Client: Which surface of the target, RNA polymerase subunit sigma-70 from Bacteroidota, does this 65-residue minibinder cover?

Target: MEGCIRKESKAQETLYKAYFGYALSVALLYSNSRDEAVETVDDSFMKVFSEIARFNPAQSFKGWLRKIVINTAIDRIRRNSRNRLLQEELPDWIPNDTPGVESSLSAGEIAAMLGNLPHIHKTVFCLFDIEGYSHEEISKKLKIPESTSRVYLTRARKRMRELYEYNFNHKPGRS

Starting binder: MISIEEYIEERAKEFEKFKKEGVNALTAGLIFFTIQALGYFSEEEAEEVRKELRKLFKSFIIKEE

Predicted structure:
Amino acid sequence: MEGCIRKESKAQETLYKAYFGYALSVALLYSNSRDEAVETVDDSFMKVFSEIARFNPAQSFKGWLRKIVINTAIDRIRRNSRNRLLQEELPDWIPNDTPGVESSLSAGEIAAMLGNLPHIHKTVFCLFDIEGYSHEEISKKLKIPESTSRVYLTRARKRMRELYEYNFNHKPGRS
Amino acid sequence: MISIEEYIEERAKEFEKFKKEGVNALTAGLIFFTIQALGYFSEEEAEEVRKELRKLFKSFIIKEE
């Protein structure tokens, strides 16, 4: 009488709770708000639960989950862009709203710097410099030309470099 | 003034510290070090450094138990 159904449901709850924070941290990089990021995480876990029987345990679960979260976030970005006018404001996403994690002022400052980028520039920056996707892969994910992906990365890096120099070279006691 | 090898070795020690703080700290560290490298190294060297930093980052975020 091994309670397989109850164990599976409890295993899913345990998995969700164990990885929710990790998944949310990834989703926030590609979302305009915390609410949007949470929706992306929940959608991602629906995919995880439907596909986990096919997951190869010799591979990294965190790596697999990360790809699911990113792809889910990108799919949501593309759906929203298709369905409305192209009037975008900079997101006000700020990790400083995460309580109890006083990791460092530099982590909060980096998050604020990313928030200064247009959403599409931030997305390309994160996919390329954090995740290591090629411009060809980014082109396919976002449905933009490779040349456009290269331009967005160049603009994002230039802006990030300007903000870095302002925040870390001009502040008293920071240099 | 600092070699690529020395820069990467020092950054690896900092990633160990960031690992204890969580994925946000690891991510922020990668971004910070990537942008910092643009100021320390030539464009060609900075690209090599960025590839190594990303490799380190993935070893801390993906392969950890």
């Amino acid at each position: 009488m091994e309670g397989c159904i109850r164990k599976e449901s409890k295993a899913q709850e345990t998995l969700y709770k164990a990885y929710f924070g990790y998944a949310l941290s990834v989703a926030l990089l590609y979302s305009n708000s915390r609410d949007e990021a949470v929706e992306t995480v929940d959608d991602s876990f629906m995919k995880v639960f439907s596909e986990i029987a096919r997951f190869n345990p010799a591979q990294s679960f965190k790596g697999w989950l990360r790809k699911i979260v990113i792809n889910t976030a990108i799919d949501r970005i593309r759906r929203n862009s298709r369905n409305r006018l192209l009037q975008e404001e900079l997101p006000d996403w700020i990790p400083n709203d995460t309580p109890g994690v006083e990791s460092s002022l530099s982590a909060g400052e980096i998050a604020a710097m990313l928030g200064n980028l247009p959403h599409i520039h931030k997305t390309v920056f994160c996919l390329f410099d954090i995740e290591g996707y090629s411009h060809e892969e980014i082109s396919k994910k976002l449905k933009i030309p490779e040349s456009t992906s290269r331009v967005y990365l160049t603009r994002a890096r230039k802006r990030m470099r300007e903000l870095y120099e302002y925040n870390f070279n001009h502040k008293p006691g920071r240099s | 003034m600092i070699s690529i090898e020395e820069y990467i070795e020092e950054r690896a020690k900092e990633f160990e510290k960031f690992k204890k703080e969580g994925v946000n700290a690891l991510t922020a560290g990668l971004i910070f070090f990537t942008i910092q490298a643009l100021g320390y190294f030539s464009e060609e060297e900075a690209e090599e450094v960025r590839k190594e930093l990303r490799k380190l980052f993935k070893s801390f975020i993906i392969k950890e138990e």

Consultant: A largely helical one. The binder's second helix lies across target L29, I110, F125, I130, M160 and Y164, while its third reaches target Y22, G63, R66 and E131. Every structure and outcome here is a computed prediction, untested by experiment. Each trial mutates the reference, the best binder so far.

Client: What happens to binding with F57K and I62V? In the third helix, F57 rests on target R66 and I130, and I62 touches S60 and G63.

Consultant: Binding probably deteriorates sharply. No reliable bound arrangement emerges, so contacts cannot explain it, and neither mutation can be blamed alone.

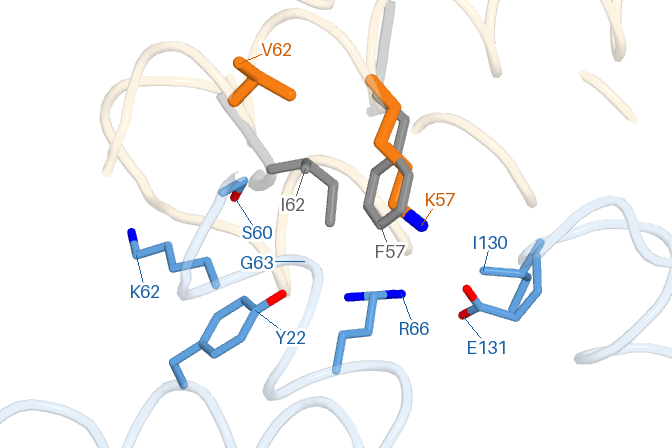
F57K and I62V near target S60, G63, R66 and I130, with old side chains gray, new ones orange and target residues blue. Each close-up shows one of several predicted models, with close polar atoms joined by dashes; the text goes by what most predictions agree on, which may be fewer bonds.

Client: What is the net effect of E21K, at a first-helix position without steady target contact?

Consultant: A predicted gain, so this becomes the reference. The lysine finds no steady partner either, though binder L38 now meets target R157 and binder R50 meets F128. The charge reversal may act indirectly.

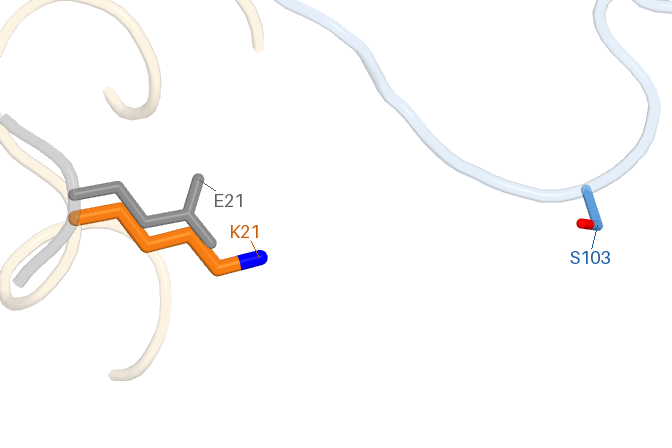
E21K with target S103.

Client: How do V23P, F32E, G39I and I61M compare with the reference? V23 touches target Y22, and F32 lies against L105, I110, Y164 and F168. G39 grazes R161, and I61 grazes Y22, K62 and R66.

Consultant: They probably outperform it, and all four carry forward. P23 meets target S25, E32 keeps only Y164, and I39 covers R161, Y164 and E165. M61 settles on Y22 and hydrogen-bonds through its backbone to K62. Fuller packing at 39 and 61 may contribute, but no mutation is isolated.

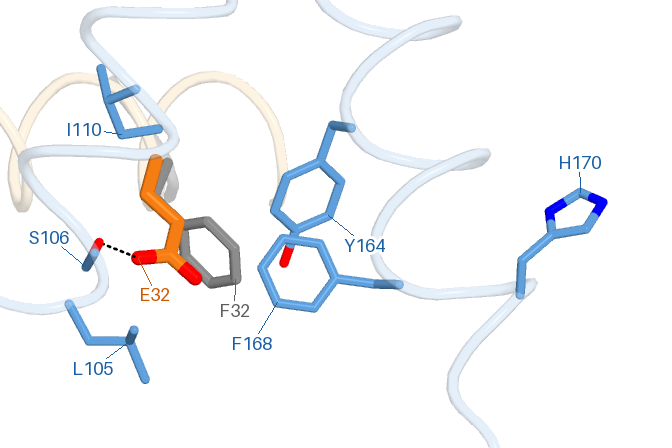
F32E with target L105, I110, Y164 and F168.

Client: What happens with I31V, E32L, M61A and I62L? I31 sits on target I110, F125 and I130, E32 on Y164, M61 on Y22 and K62, and I62 on K62 and G63.

Consultant: Binding probably stays level, leaving the reference unchanged. V31 and L62 keep the same partners, L32 adds target L105 and I110, and A61 mostly loses contact. Gains and losses may cancel.

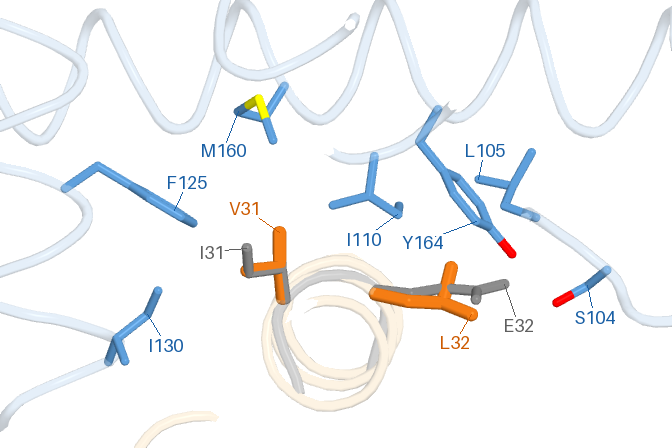
I31V and E32L with target L105, I110, F125, I130 and Y164.

Client: What is the net effect of K21F, I31V, E32P and Q36K? K21 has no steady partner, I31 contacts target I110, F125 and I130, and E32 and Q36 touch Y164, Q36 with a hydrogen bond.

Consultant: A large predicted loss. The binder shifts: V31 moves to target L29 and I130, and P32 and K36 leave Y164 for the area around I110. F21 remains unengaged. Proline lacks the backbone hydrogen that a helix needs midway, making it a plausible but unproven cause.

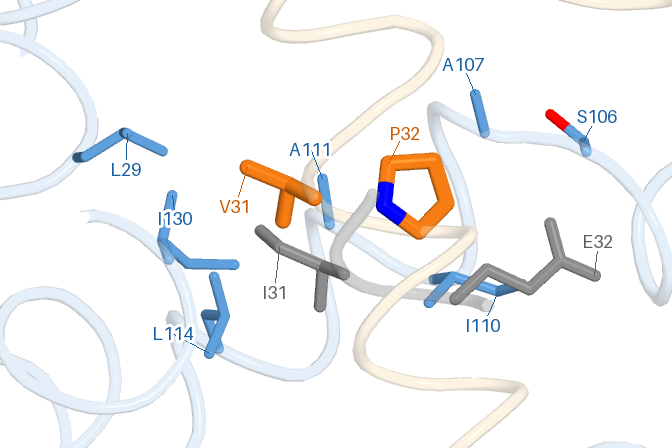
I31V and E32P with target L29, A107, I110 and I130.

Client: How does R50M compare? This third-helix arginine touches target F128 and forms a salt bridge with D129, but lies near the positive R157.

Consultant: It probably matches the reference. Methionine simply lies against target R157, so relief from repulsion may offset the lost salt bridge.

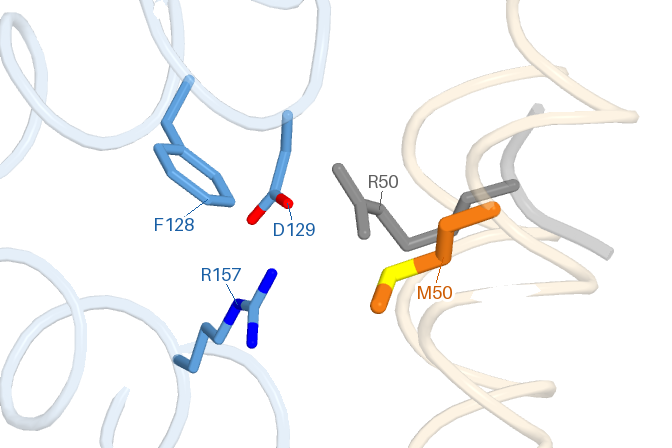
R50M with target F128, D129 and R157.

Client: What happens with N24H, A25L, A28Y and I35Y in the second helix? N24 and A25 only skim the target, A28 meets its A107 and I110, and I35 its M160, R161 and Y164.

Consultant: Binding probably deteriorates greatly. H24 and L25 offer little contact, Y28 keeps its partners, and Y35 loses target R161. Binder Q36 also loses its hydrogen bond to Y164. The tyrosines may be too bulky for these sites.

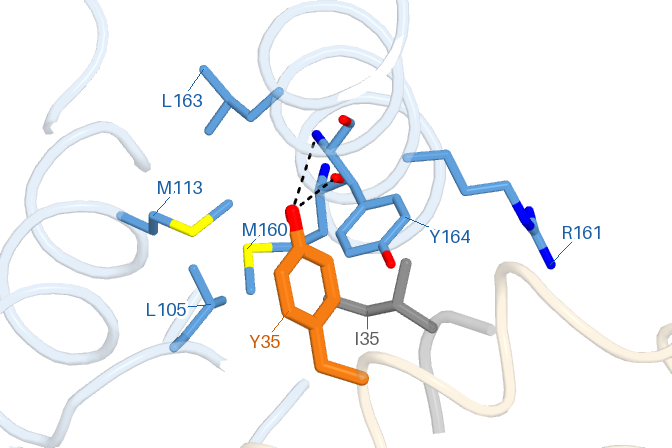
I35Y with target M160, R161 and Y164.

Client: What is the net effect of E32L alone, replacing the glutamate against target Y164?

Consultant: None is predicted. Leucine adds target L105 and I110, yet this extra hydrophobic contact apparently buys nothing.

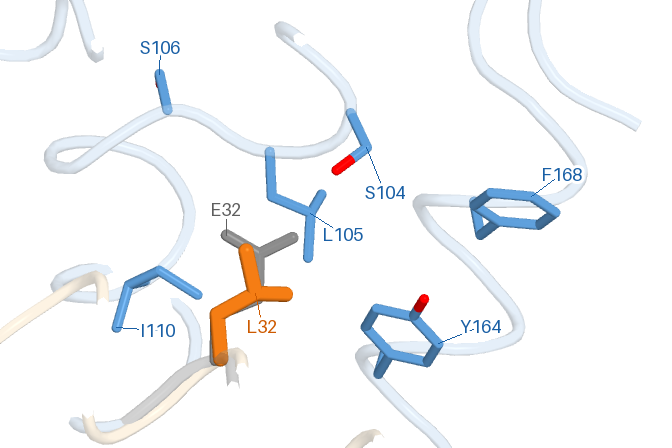
E32L with target L105, I110 and Y164.

Client: How do I39F, F57T, K58R and I62W compare? I39 covers target R161, Y164 and E165, F57 touches R66, K58 brushes E131, and I62 meets K62 and G63.

Consultant: They probably underperform the reference by far. The binder shifts, T57 and R58 lack steady partners, and M61 loses target Y22 and K62. F39 keeps its partners, while W62 reaches S60, G63 and R66. The bulky tryptophan may displace the third helix.

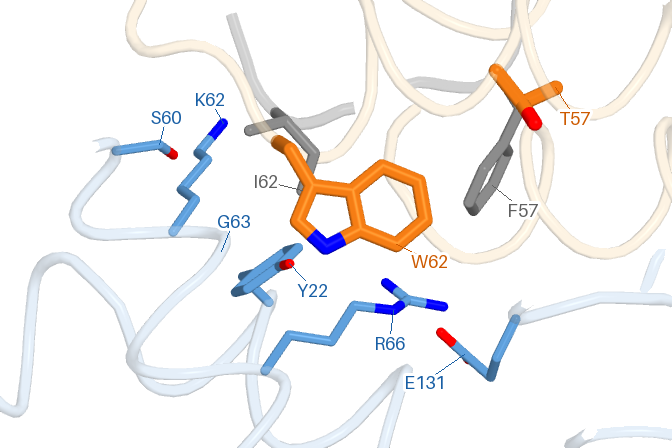
I62W and F57T with target Y22, S60, K62, G63 and R66.

Client: What happens with T34I and R50I? T34, in the second helix, touches target D129, and R50 sits among F128, D129 and R157.

Consultant: Binding probably improves, and both join the reference. I34 adds target F125, while I50 makes little contact. Binder R54 gains a hydrogen bond to the F128 backbone, and binder E64 pairs with target K62. Since replacing R50 with methionine is neutral, hydrophobic packing at 34 is an appealing explanation, though not isolated.

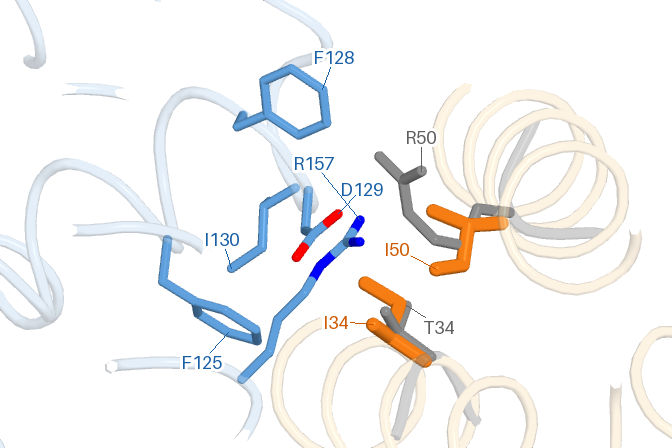
R50I and T34I with target F125, F128, D129 and R157.

Client: What is the net effect of F57Y, where the ring rests on target R66?

Consultant: No net effect is expected. Tyrosine hydrogen-bonds to R66 and also touches target I130, but the new bond may merely replace one with water.

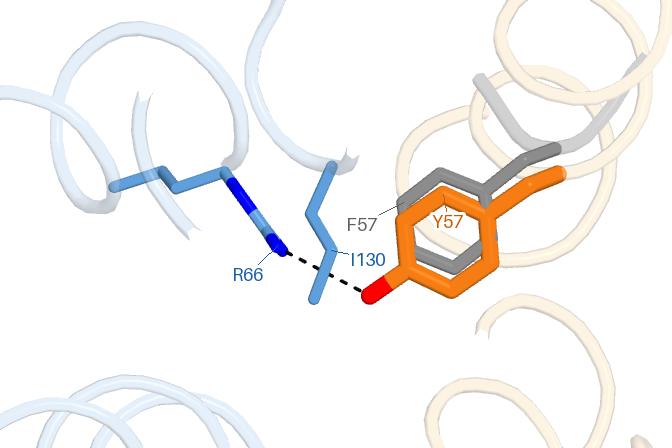
F57Y with target R66 and I130.

Client: How do K21P and L38F compare? K21 grazes target E102, and L38 spans R157 and R161.

Consultant: They probably underperform the reference. P21 has no steady contact, and F38 keeps only R157. The ring may fit the two arginine stems less well, or proline may disturb the first helix.

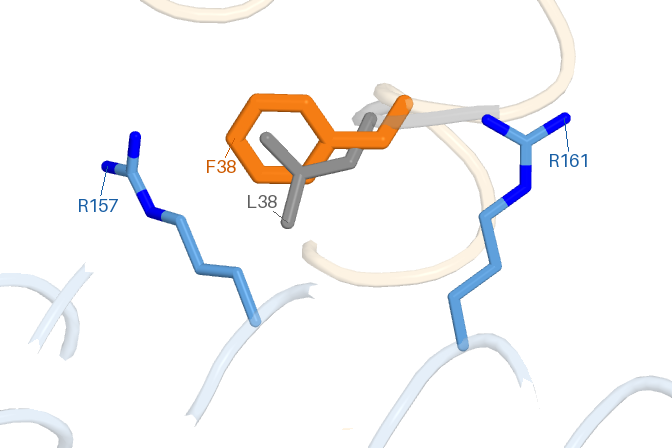
L38F with target R157 and R161.

Client: What happens with K21R and I50Y? K21 just reaches target E102, and I50 skims D129 and R157.

Consultant: Binding probably deteriorates. R21 brushes target G100 and Y50 leans on R157, but binder I34 loses F125 and binder L38 loses R161. The tyrosine may crowd its neighbors.

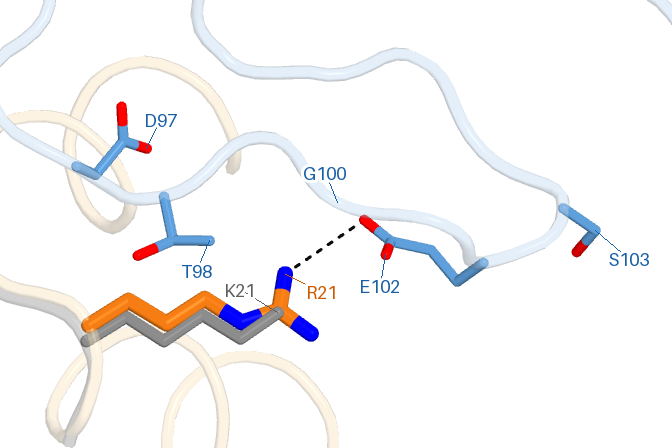
K21R with target G100 and E102.

Client: What is the net effect of E32H and F57E? E32 now touches target S104 and hydrogen-bonds to Y164 and the L105 backbone, while F57 contacts R66.

Consultant: No change is predicted. H32 keeps those neighbors and the Y164 bond. E57 has no steady contact, but binder K58 reaches target R66 and the I130 backbone, perhaps compensating. A ring at 57 seems dispensable here.

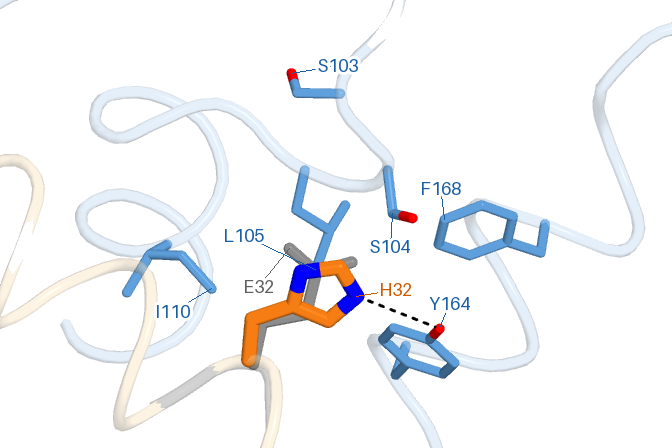
E32H with target S104, L105 and Y164.

Client: How do N24D, L30A, I31V and I34K compare? N24 hydrogen-bonds to target T98, L30 touches I130, I31 meets I110, F125 and I130, and I34 meets F125 and D129.

Consultant: They probably underperform the reference. D24 loses the hydrogen bond, A30 hardly reaches I130, and K34 trades F125 for I130, while V31 keeps its partners. Thinner hydrophobic cover over this patch is a likely cause.

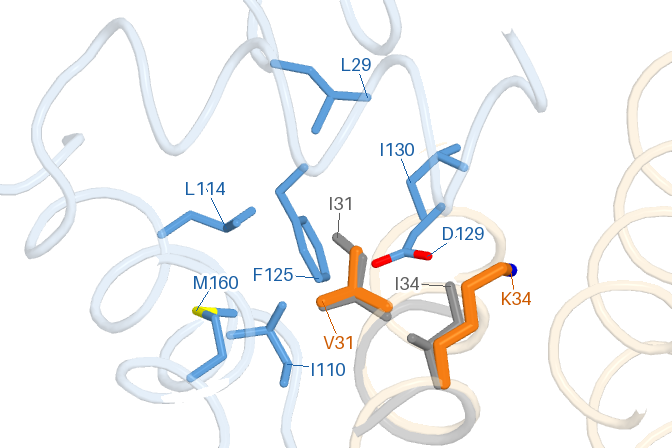
I31V and I34K with target I110, F125, D129 and I130.

Client: What happens with E32K, at the glutamate contacting target S104, L105 and Y164?

Consultant: Binding probably stays level. Lysine touches only L105, which suggests that neither the negative charge nor its hydrogen bonds are essential.

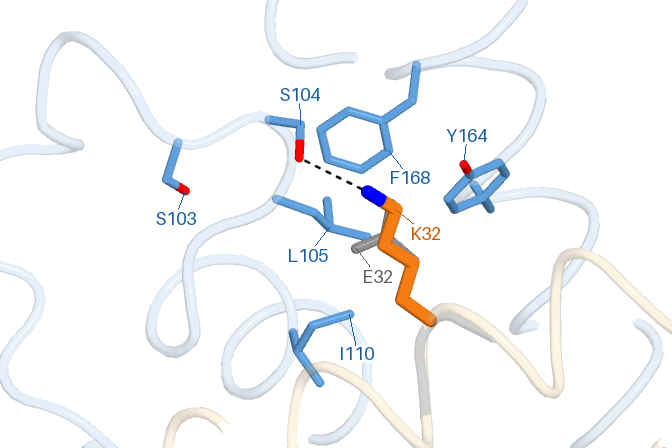
E32K with target S104, L105 and Y164.

Client: What is the net effect of L30Y and R54Y? L30 touches target I130, while R54 lies on I130 and G132 and hydrogen-bonds to the backbone of F128 and D129.

Consultant: A predicted loss. Both tyrosines touch I130, with Y30 bonding to the target backbone at D129 and Y54 at E131. These bonds may not make up for arginine's, whose positive group suits backbone carbonyls.

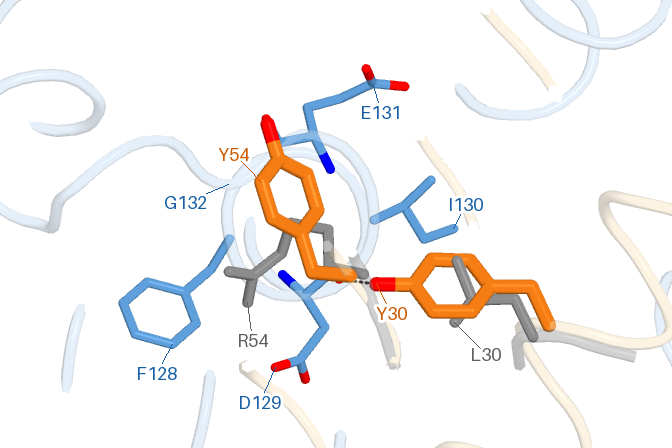
R54Y and L30Y with target F128, D129, I130, E131 and G132.

Client: How does N24F compare, given the asparagine's hydrogen bond to target T98?

Consultant: It probably matches the reference. The ring nestles against target L24, S25, L28 and I94, perhaps exchanging the bond for packing of similar value.

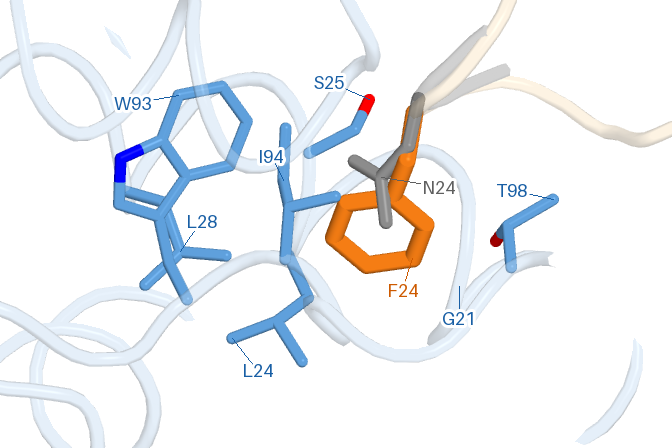
N24F with target L24, S25, L28, I94 and T98.

Client: What happens with N24S and I39D? N24 bonds to target T98, and I39 covers R161, Y164 and E165.

Consultant: Binding probably stays level. S24 only skims the target, while D39 forms a salt bridge with R161, which may substitute for isoleucine's packing.

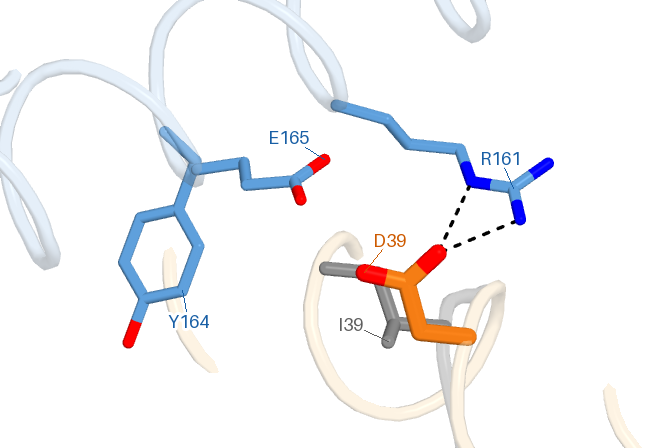
I39D with target R161, Y164 and E165.

Client: Which design is best overall?

Consultant: The one carrying E21K, V23P, F32E, T34I, G39I, R50I and I61M. It is predicted to bind far better than the starting design, with a confidently modelled interface.

Its sequence: MISIEEYIEERAKEFEKFKKKGPNALTAGLIEFIIQALIYFSEEEAEEVIKELRKLFKSFMIKEE

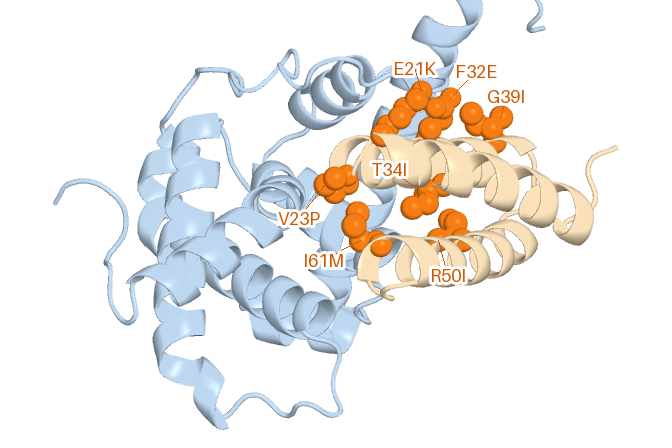
The final complex, with the target pale blue, the binder pale orange and side chains that differ from the start as orange spheres.

Client: What does this target want from a binder?

Consultant: The predictions favor a second helix with small to medium hydrophobic side chains: binder A28, L30, I31 and I34 over target I110, F125 and I130, and I35 and L38 toward M160, Y164 and the arginine stems. They also favor binder R54 against the backbone of target F128 and D129, K21 despite its scant contact, and isoleucine or leucine at 62.

Binder positions 24, 32 and 57 accept varied chemistry, and 39 seems to suit either packing or a salt bridge. The predictions argue against proline at 32, lysine at 34, and large rings at 28, 30, 35, 38, 50, 54 or 62, although each of those warnings comes from a trial with several mutations.